The target is DNA ligase from Dorea formicigenerans.

Target sequence: MLKQPERESRNVNDLFYEMEGRQIQKMNKVLADVELTKAEEKTLIWLAGWEESTVDYLMSVIEKTARIRADQKGGYAHKYKCESDK

Starting antibody Fv, numbered sequentially along each chain: VH: QVQLQESGPGLVKPSETLSLTCTVSGGSSGGNVKLYGWIRQPPGKGLEWIGSILSSGSTEYNPSLKSRVTISVDTSKNQFSLKMNSMTAADTAVYYCARNDITRDPDGEVPTPLSFGYWGQGTLVTVSS VL: QSALTQPPSVSGAPGQRVAISCTGSSANIGAGYYVHWYQQLPRTAPKLLIYGNNKRPSGVPDRFSGSQSGTSASLVITGLQPEDEADYFCQSFDSSLKAYVFGTGTKVTVL

A model of the two together, with the target as the first chain:
Amino acid sequence: MLKQPERESRNVNDLFYEMEGRQIQKMNKVLADVELTKAEEKTLIWLAGWEESTVDYLMSVIEKTARIRADQKGGYAHKYKCESDK
Amino acid sequence: QVQLQESGPGLVKPSETLSLTCTVSGGSSGGNVKLYGWIRQPPGKGLEWIGSILSSGSTEYNPSLKSRVTISVDTSKNQFSLKMNSMTAADTAVYYCARNDITRDPDGEVPTPLSFGYWGQGTLVTVSS
Amino acid sequence: QSALTQPPSVSGAPGQRVAISCTGSSANIGAGYYVHWYQQLPRTAPKLLIYGNNKRPSGVPDRFSGSQSGTSASLVITGLQPEDEADYFCQSFDSSLKAYVFGTGTKVTVL
């Protein structure tokens, strides 16, 4: 689970930090079960500062990829079962 | 590189609504989030922050003006706008649009402090009958 | 009343040092909020000169420097040049006003 870094009080940028929090929540919903290295966590926190549509599109690509992998396993198992009947 | 340009009427009647647009041109698209602001300067006087907007549409306003100000963004046109209701002679000023780029590197360093590094040339708005 | 107060004017001869104060309170500079400085040449838009108390953007000469102590900040110009004749504004955040605030402005005159 990604955690928003503690806010530096001297850098007053409420809009950025509120947006960063939303971005991290989006990522956690998609990546919640994924084990991340520290370097991966740092990179994803950095990504949270990008445009919200950019993060949305990236999360969408990740979800689509995960569905394709799950379908390939399901399709592989179904195809293998059909081939063995013949 | 990046250029900001204000557009809109230079003359507004008392009690009417000011409507200004800032067009952003040049520079690279995508990447880090951008924060845009409107700042005004009455002739011969200092600067007043009106409000700010993220490219996502989230806004923050100067509490002294909040009741009559709306800032919006159209990212498909690289534009953001200011509407200010109930204009009076006290609102005569040069109106500037400005931009801050908010970045954070992979090492987790603090984002760039909120300052305005890119400014338009400004547009004089006179409130007169 | 302005949350950040600056002297209305300062002057110096070419080559001299001038300093511009930005006097705040415990609600702004004294709370630790960053101070930024802008230069405004006659009939032009403001230009970011110093950010984060003491950092210079690319292209700003090192004769401009900023500092902060207590509830006040200072912009120092060394080696004063004729092109430095301009208005200078500080900026910070004020927690009582819940607003980004600019100083009253200082006109620098080069004699």

Every structure and every effect on binding described here comes from computation, not experiment.

Q: Heavy I102, in CDR-H3, rests against target F16. What do you predict for complex formation with heavy I102L?

A: It is predicted to be unaffected, so the starting design remains the incumbent, our best so far. Leucine also meets F16, suggesting that either aliphatic shape suits this ring.

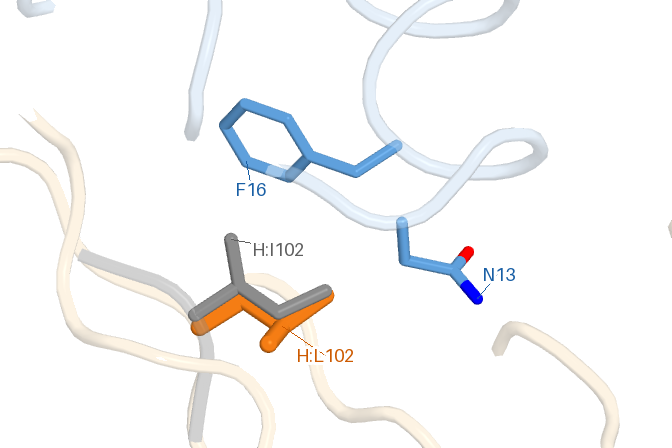
Heavy I102L beside target N13 and F16, with the old side chain gray, the new one orange and target residues blue. Here and below, any dashes link polar atoms that lie close in one sampled model; only those that persist from model to model count as bonds in the text.

Q: In the same loop, heavy V110 lies against target N11. Is heavy V110N harmful or helpful to the complex?

A: Helpful, by prediction, and the change is kept. Asparagine now contacts target E8. An amide probably suits this polar target loop better than valine's hydrocarbon does.

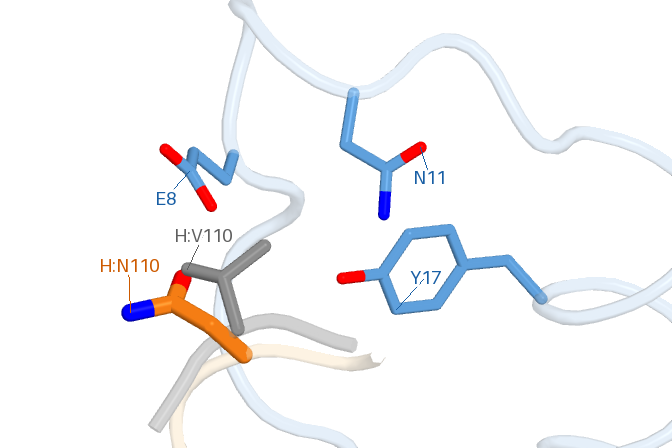
Heavy V110N with target E8, N11 and Y17.

Q: Heavy T112, in CDR-H3, has a backbone hydrogen bond with target N11. Briefly: heavy T112M and binding?

A: No predicted effect, and the incumbent stays. Methionine only grazes target N11 and N13, so that hydrogen bond appears dispensable.

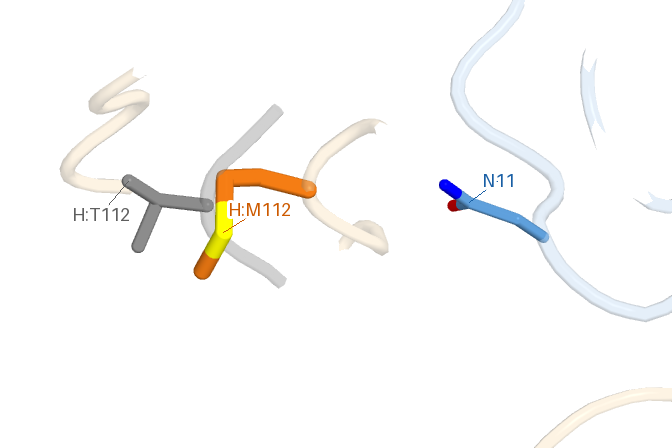
Heavy T112M with target N11.

Q: In CDR-H3, heavy R104 forms a salt bridge with target E20, leans on I45 and W46, and has a backbone hydrogen bond with W46. Heavy N110 and T112 meet target E8 and N11, respectively. What does heavy R104H/N110V/T112N do to binding?

A: It impairs predicted binding and is dropped. Histidine keeps the backbone bond, hydrogen-bonds to target R7 and E20, and touches F16, W46 and G49. Heavy V110 has no lasting contact, and heavy N112 only faint ones. Undoing the earlier gain at 110 plausibly contributes, but this step cannot separate the changes.

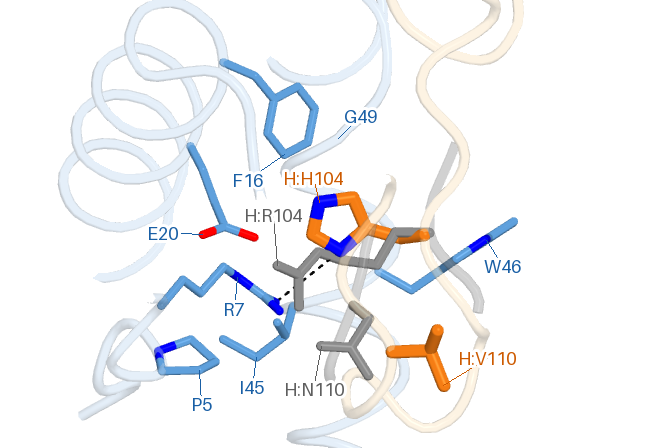
Heavy R104H/N110V with target residues including R7, F16, E20 and W46.

Q: Take heavy T112N alone, replacing the threonine that bonds with target N11. What happens to complex formation?

A: It is predicted to be disfavoured, so threonine stays. Asparagine finds no stable partner, and heavy L54 loses contact with target M19. Methionine gave up the same hydrogen bond without penalty, so the cause may instead be how asparagine shapes the loop.

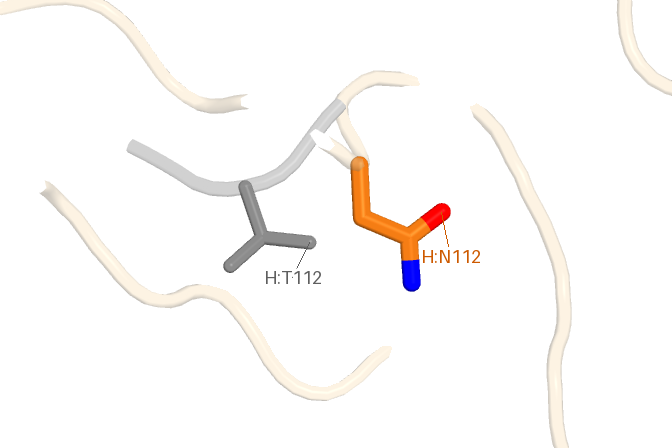
Heavy T112N, with the old binder laid onto the new pose and no target residue near enough to draw.

Q: Heavy D107, in CDR-H3, just brushes target K42. Is heavy D107W harmful or helpful?

A: Neither; the prediction is roughly neutral, and aspartate stays. Tryptophan merely skims target A39, K42 and T43, apparently finding no pocket in which to bury its ring.

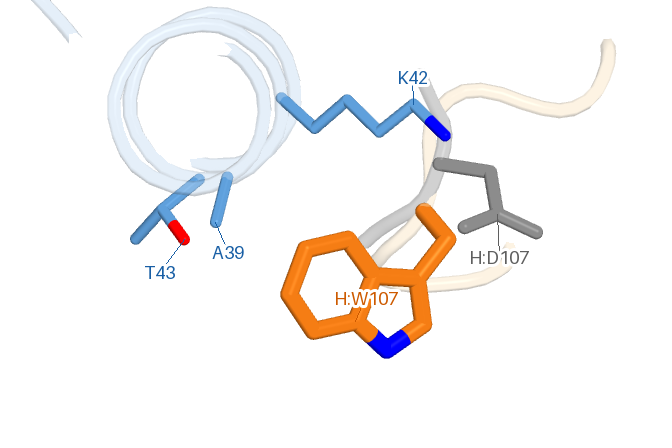
Heavy D107W with target A39, K42 and T43.

Q: Return to heavy R104, paired with target E20 and lying against I45 and W46. Briefly: heavy R104Y and binding?

A: No effect is predicted, and the incumbent stands. Tyrosine hydrogen-bonds to target E20 and contacts F16, W46 and G49. Aromatic packing and a neutral hydrogen bond may make up for the salt bridge.

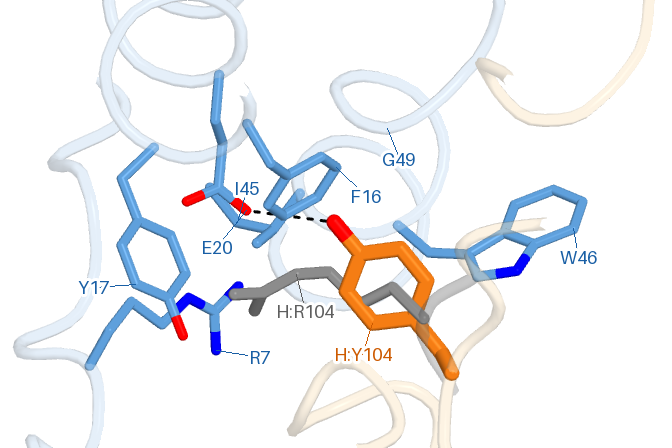
Heavy R104Y with target residues including F16, E20, W46 and G49.

Q: Light N53, in CDR-L2, has no consistent contact with the target. What does light N53D do to binding?

A: It enhances predicted binding and joins the incumbent. Aspartate forms a salt bridge with target R10, which also gains a backbone hydrogen bond with light G32. Since aspartate and asparagine are similar in size, the complementary charge is the likely reason.

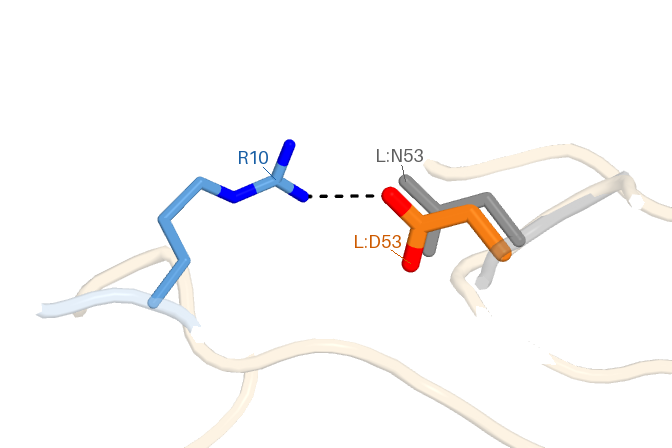
Light N53D with target R10.

Q: Light G32, in CDR-L1, now has that backbone bond with target R10. What do you predict for light G32D?

A: Complex formation is predicted to be unaffected, so glycine stays. Aspartate keeps the bond and adds both packing and a salt bridge with R10. With light D53 already paired to that arginine, another carboxylate may only just repay the cost of shedding water.

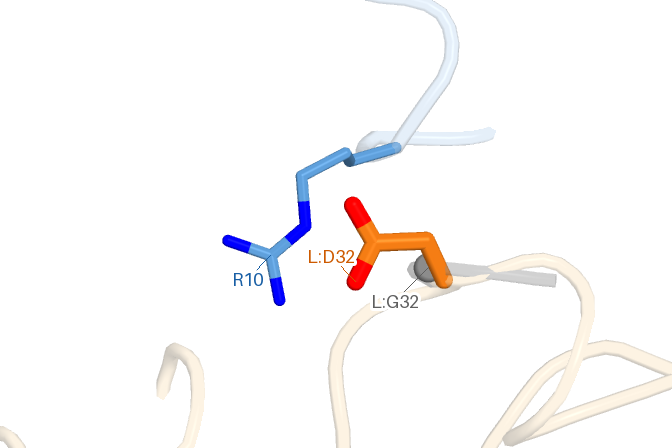
Light G32D with target R10.

Q: Heavy P111, in CDR-H3, nestles against target R7, F16 and Y17. Is heavy P111G harmful or helpful?

A: Harmful in the model, and it is discarded. Glycine loses those contacts, only brushing target N11 and V12, and the binder shifts on the target. Proline probably supplies both a surface for the aromatic rings and a stiff backbone, and glycine offers neither.

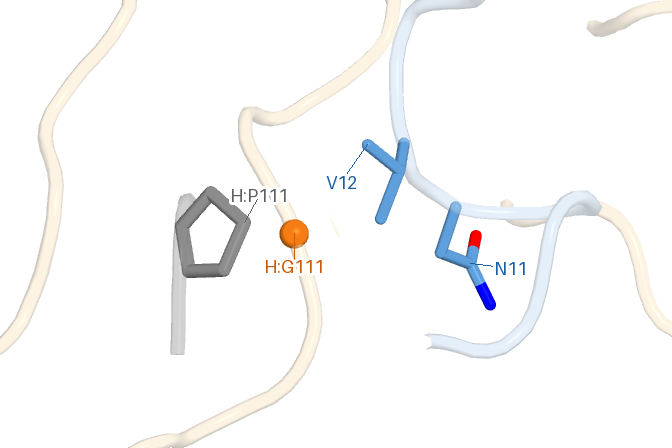
Heavy P111G near target N11 and V12, with the old binder laid onto the new pose.

Q: Heavy S56, in CDR-H2, touches and hydrogen-bonds to target E52, while heavy P111 meets target R7, F16 and Y17. Briefly: heavy S56L/P111A and binding?

A: Predicted binding is impaired, and neither change is kept. Leucine still touches target E52, but its side chain cannot hydrogen-bond, and alanine makes no lasting contact. Losing proline's packing fits the previous step, though either change could contribute.

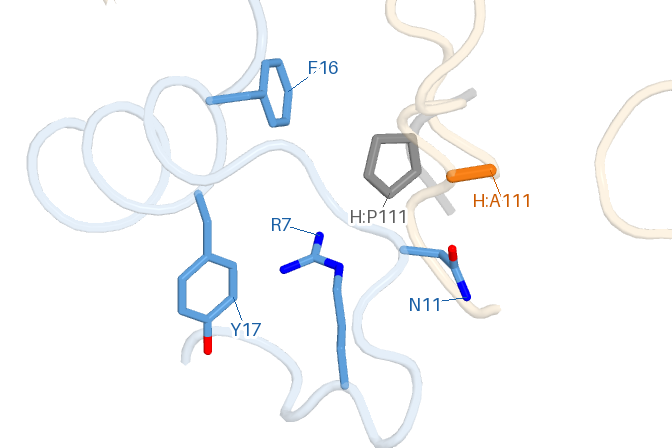
Heavy P111A with target R7, N11, F16 and Y17.

Q: Start again from that serine on target E52 and that proline on target R7, F16 and Y17. What does heavy S56T/P111G do to binding?

A: It weakens modelled binding, so the incumbent holds. Threonine does not engage target E52, glycine scarcely reaches target N11, and the pose moves. Heavy P111G was unfavourable alone and may suffice to explain this; threonine's share is unknown.

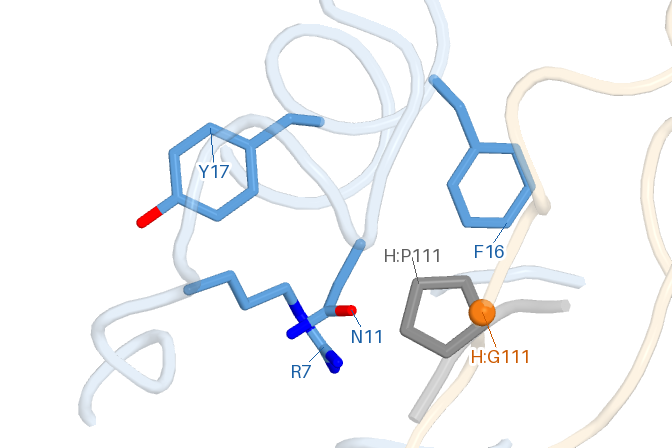
Heavy P111G with target R7, N11, F16 and Y17.

Q: Heavy G108, in CDR-H3, has no regular target partner, and light F93, in CDR-L3, sits against target V12. How does complex formation respond to heavy G108L with light F93Y?

A: It is predicted to be favoured, and both changes carry forward. Tyrosine still sits against V12, and leucine has no settled contact at this step. The contacts do not explain the gain, and neither change can claim it alone.

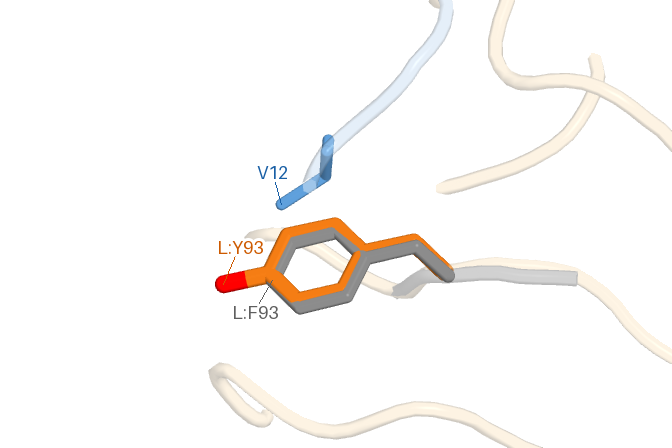
Light F93Y with target V12.

Q: Heavy K34, in CDR-H1, has a backbone hydrogen bond with target E51, and heavy S58, in CDR-H2, grazes target L15 and R22. Heavy R104 engages target P5, E20, I45 and W46. Is heavy K34I/S58R/R104K harmful or helpful?

A: Very harmful, by prediction, and the set is dropped. Heavy K104 retains the salt bridge to target E20, but isoleucine loses the E51 bond and heavy R58 presses against the likewise positive target R22. Heavy V33 also loses its backbone bond with target G49. Repulsion and lost bonds are plausible causes, though none is isolated.

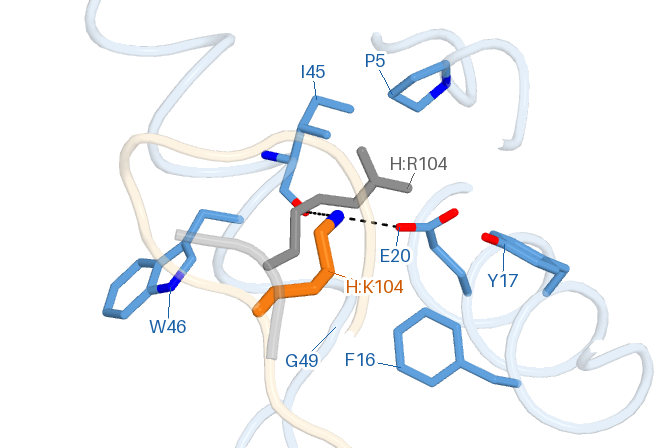
Heavy K34I/S58R/R104K, showing only R104K, with target residues including F16, E20, I45 and W46.

Q: Heavy R104 still has its salt bridge to target E20, its packing with P5 and I45, and its backbone bond with W46. Briefly: heavy R104P and binding?

A: Essentially no predicted effect, so arginine stays. Proline gives up the salt bridge, keeps the backbone bond and fits against target W46, G49 and W50. Elsewhere, heavy D107 pairs with target K42, while hydrogen bonds to target G49 and E51 disappear. Gains and losses seem to cancel.

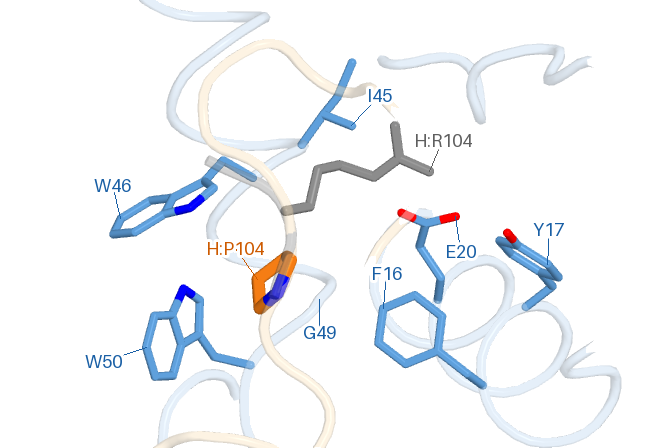
Heavy R104P with target residues including E20, W46, G49 and W50.

Q: In CDR-H3, heavy P106 lies on target W46, and heavy P113 hardly reaches target N11. What does heavy P106M/P113H do to binding?

A: It greatly impairs predicted binding, and both prolines stay. Methionine contacts target T43 and W46, while histidine remains at the fringe of target N11. Heavy K34 and S56 lose their hydrogen bonds with target E51 and E52. Since local contacts survive, the penalty may come from altering the loop's shape, though we cannot say which change matters more.

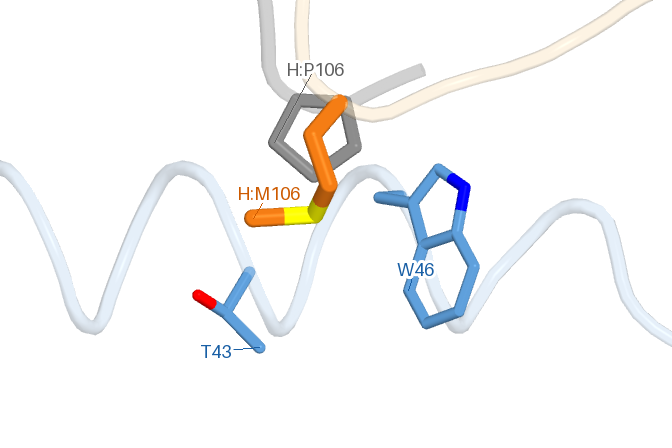
Heavy P106M with target T43 and W46.

Q: Heavy R104 meets target P5, E20, I45 and W46. Heavy L114, in CDR-H3, touches target N13 and has a backbone bond with N11, and light G32 has one with target R10. What do you predict for heavy R104P/L114F with light G32K?

A: Complex formation is predicted to be favoured, and all three changes are kept. Proline again fits against target W46, G49 and W50, while phenylalanine and lysine preserve their predecessors' contacts. Heavy N32, V33 and T103 also close in on target W50, which may help. Heavy R104P alone was neutral, so the gain appears to need at least one of its companions.

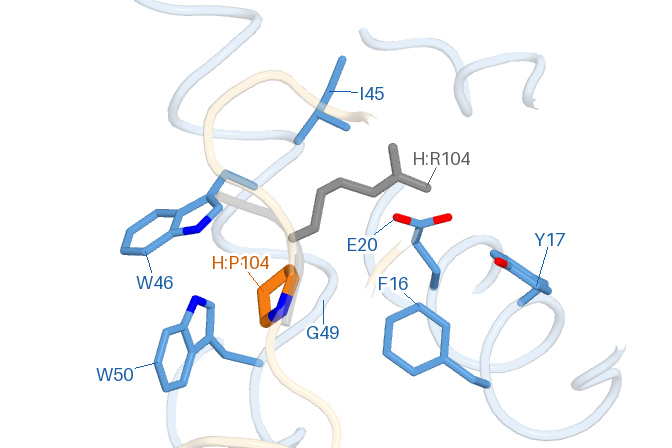
Heavy R104P with target residues including F16, W46, G49 and W50.

That incumbent is the best design overall, predicted to bind far better than the start. It carries heavy R104P/G108L/V110N/L114F and light G32K/N53D/F93Y.

Final sequence: VH: QVQLQESGPGLVKPSETLSLTCTVSGGSSGGNVKLYGWIRQPPGKGLEWIGSILSSGSTEYNPSLKSRVTISVDTSKNQFSLKMNSMTAADTAVYYCARNDITPDPDLENPTPFSFGYWGQGTLVTVSS VL: QSALTQPPSVSGAPGQRVAISCTGSSANIGAKYYVHWYQQLPRTAPKLLIYGDNKRPSGVPDRFSGSQSGTSASLVITGLQPEDEADYFCQSYDSSLKAYVFGTGTKVTVL

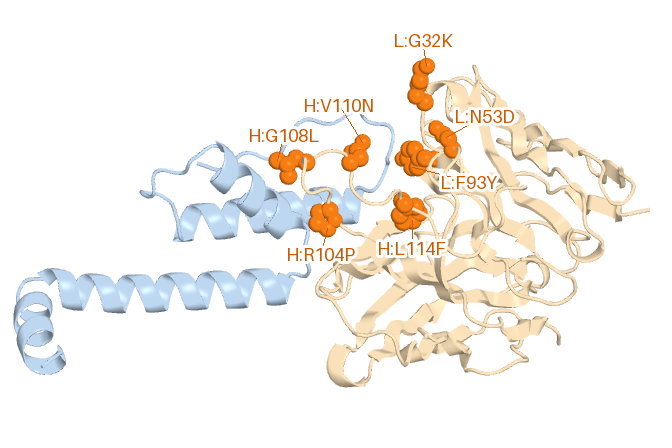
The whole final complex, with the target pale blue, the binder pale orange and side chains that differ from the start as orange spheres.

So what does this target want? On its helices, the predictions favour nonpolar packing: heavy V33, L35, L54 and I102 cover target L15, F16 and M19, and heavy P111 meets target F16 and Y17. Heavy P104 and P106 lie against target W46, joined in the final model by heavy L108. Heavy position 104 accepts arginine, tyrosine or proline, so a salt bridge to target E20 appears optional.

Along the target loop from R7 to N13, the predictions favour well-placed polar groups. The clearest single gains are light D53, an acid facing target R10, and heavy N110, an amide that ends up hydrogen-bonded to target Y17 and the backbone of E8. The nonpolar target V12 is met by aromatic rings, light Y33, Y93 and Y100.

The predictions argue against glycine at heavy 111 and asparagine at heavy 112. Less certainly, because those changes came in groups, they favour keeping heavy K34, P106 and P113, and avoiding positive charge beside target R22. Extra bulk at heavy 107 or another acid beside target R10 brings no predicted benefit.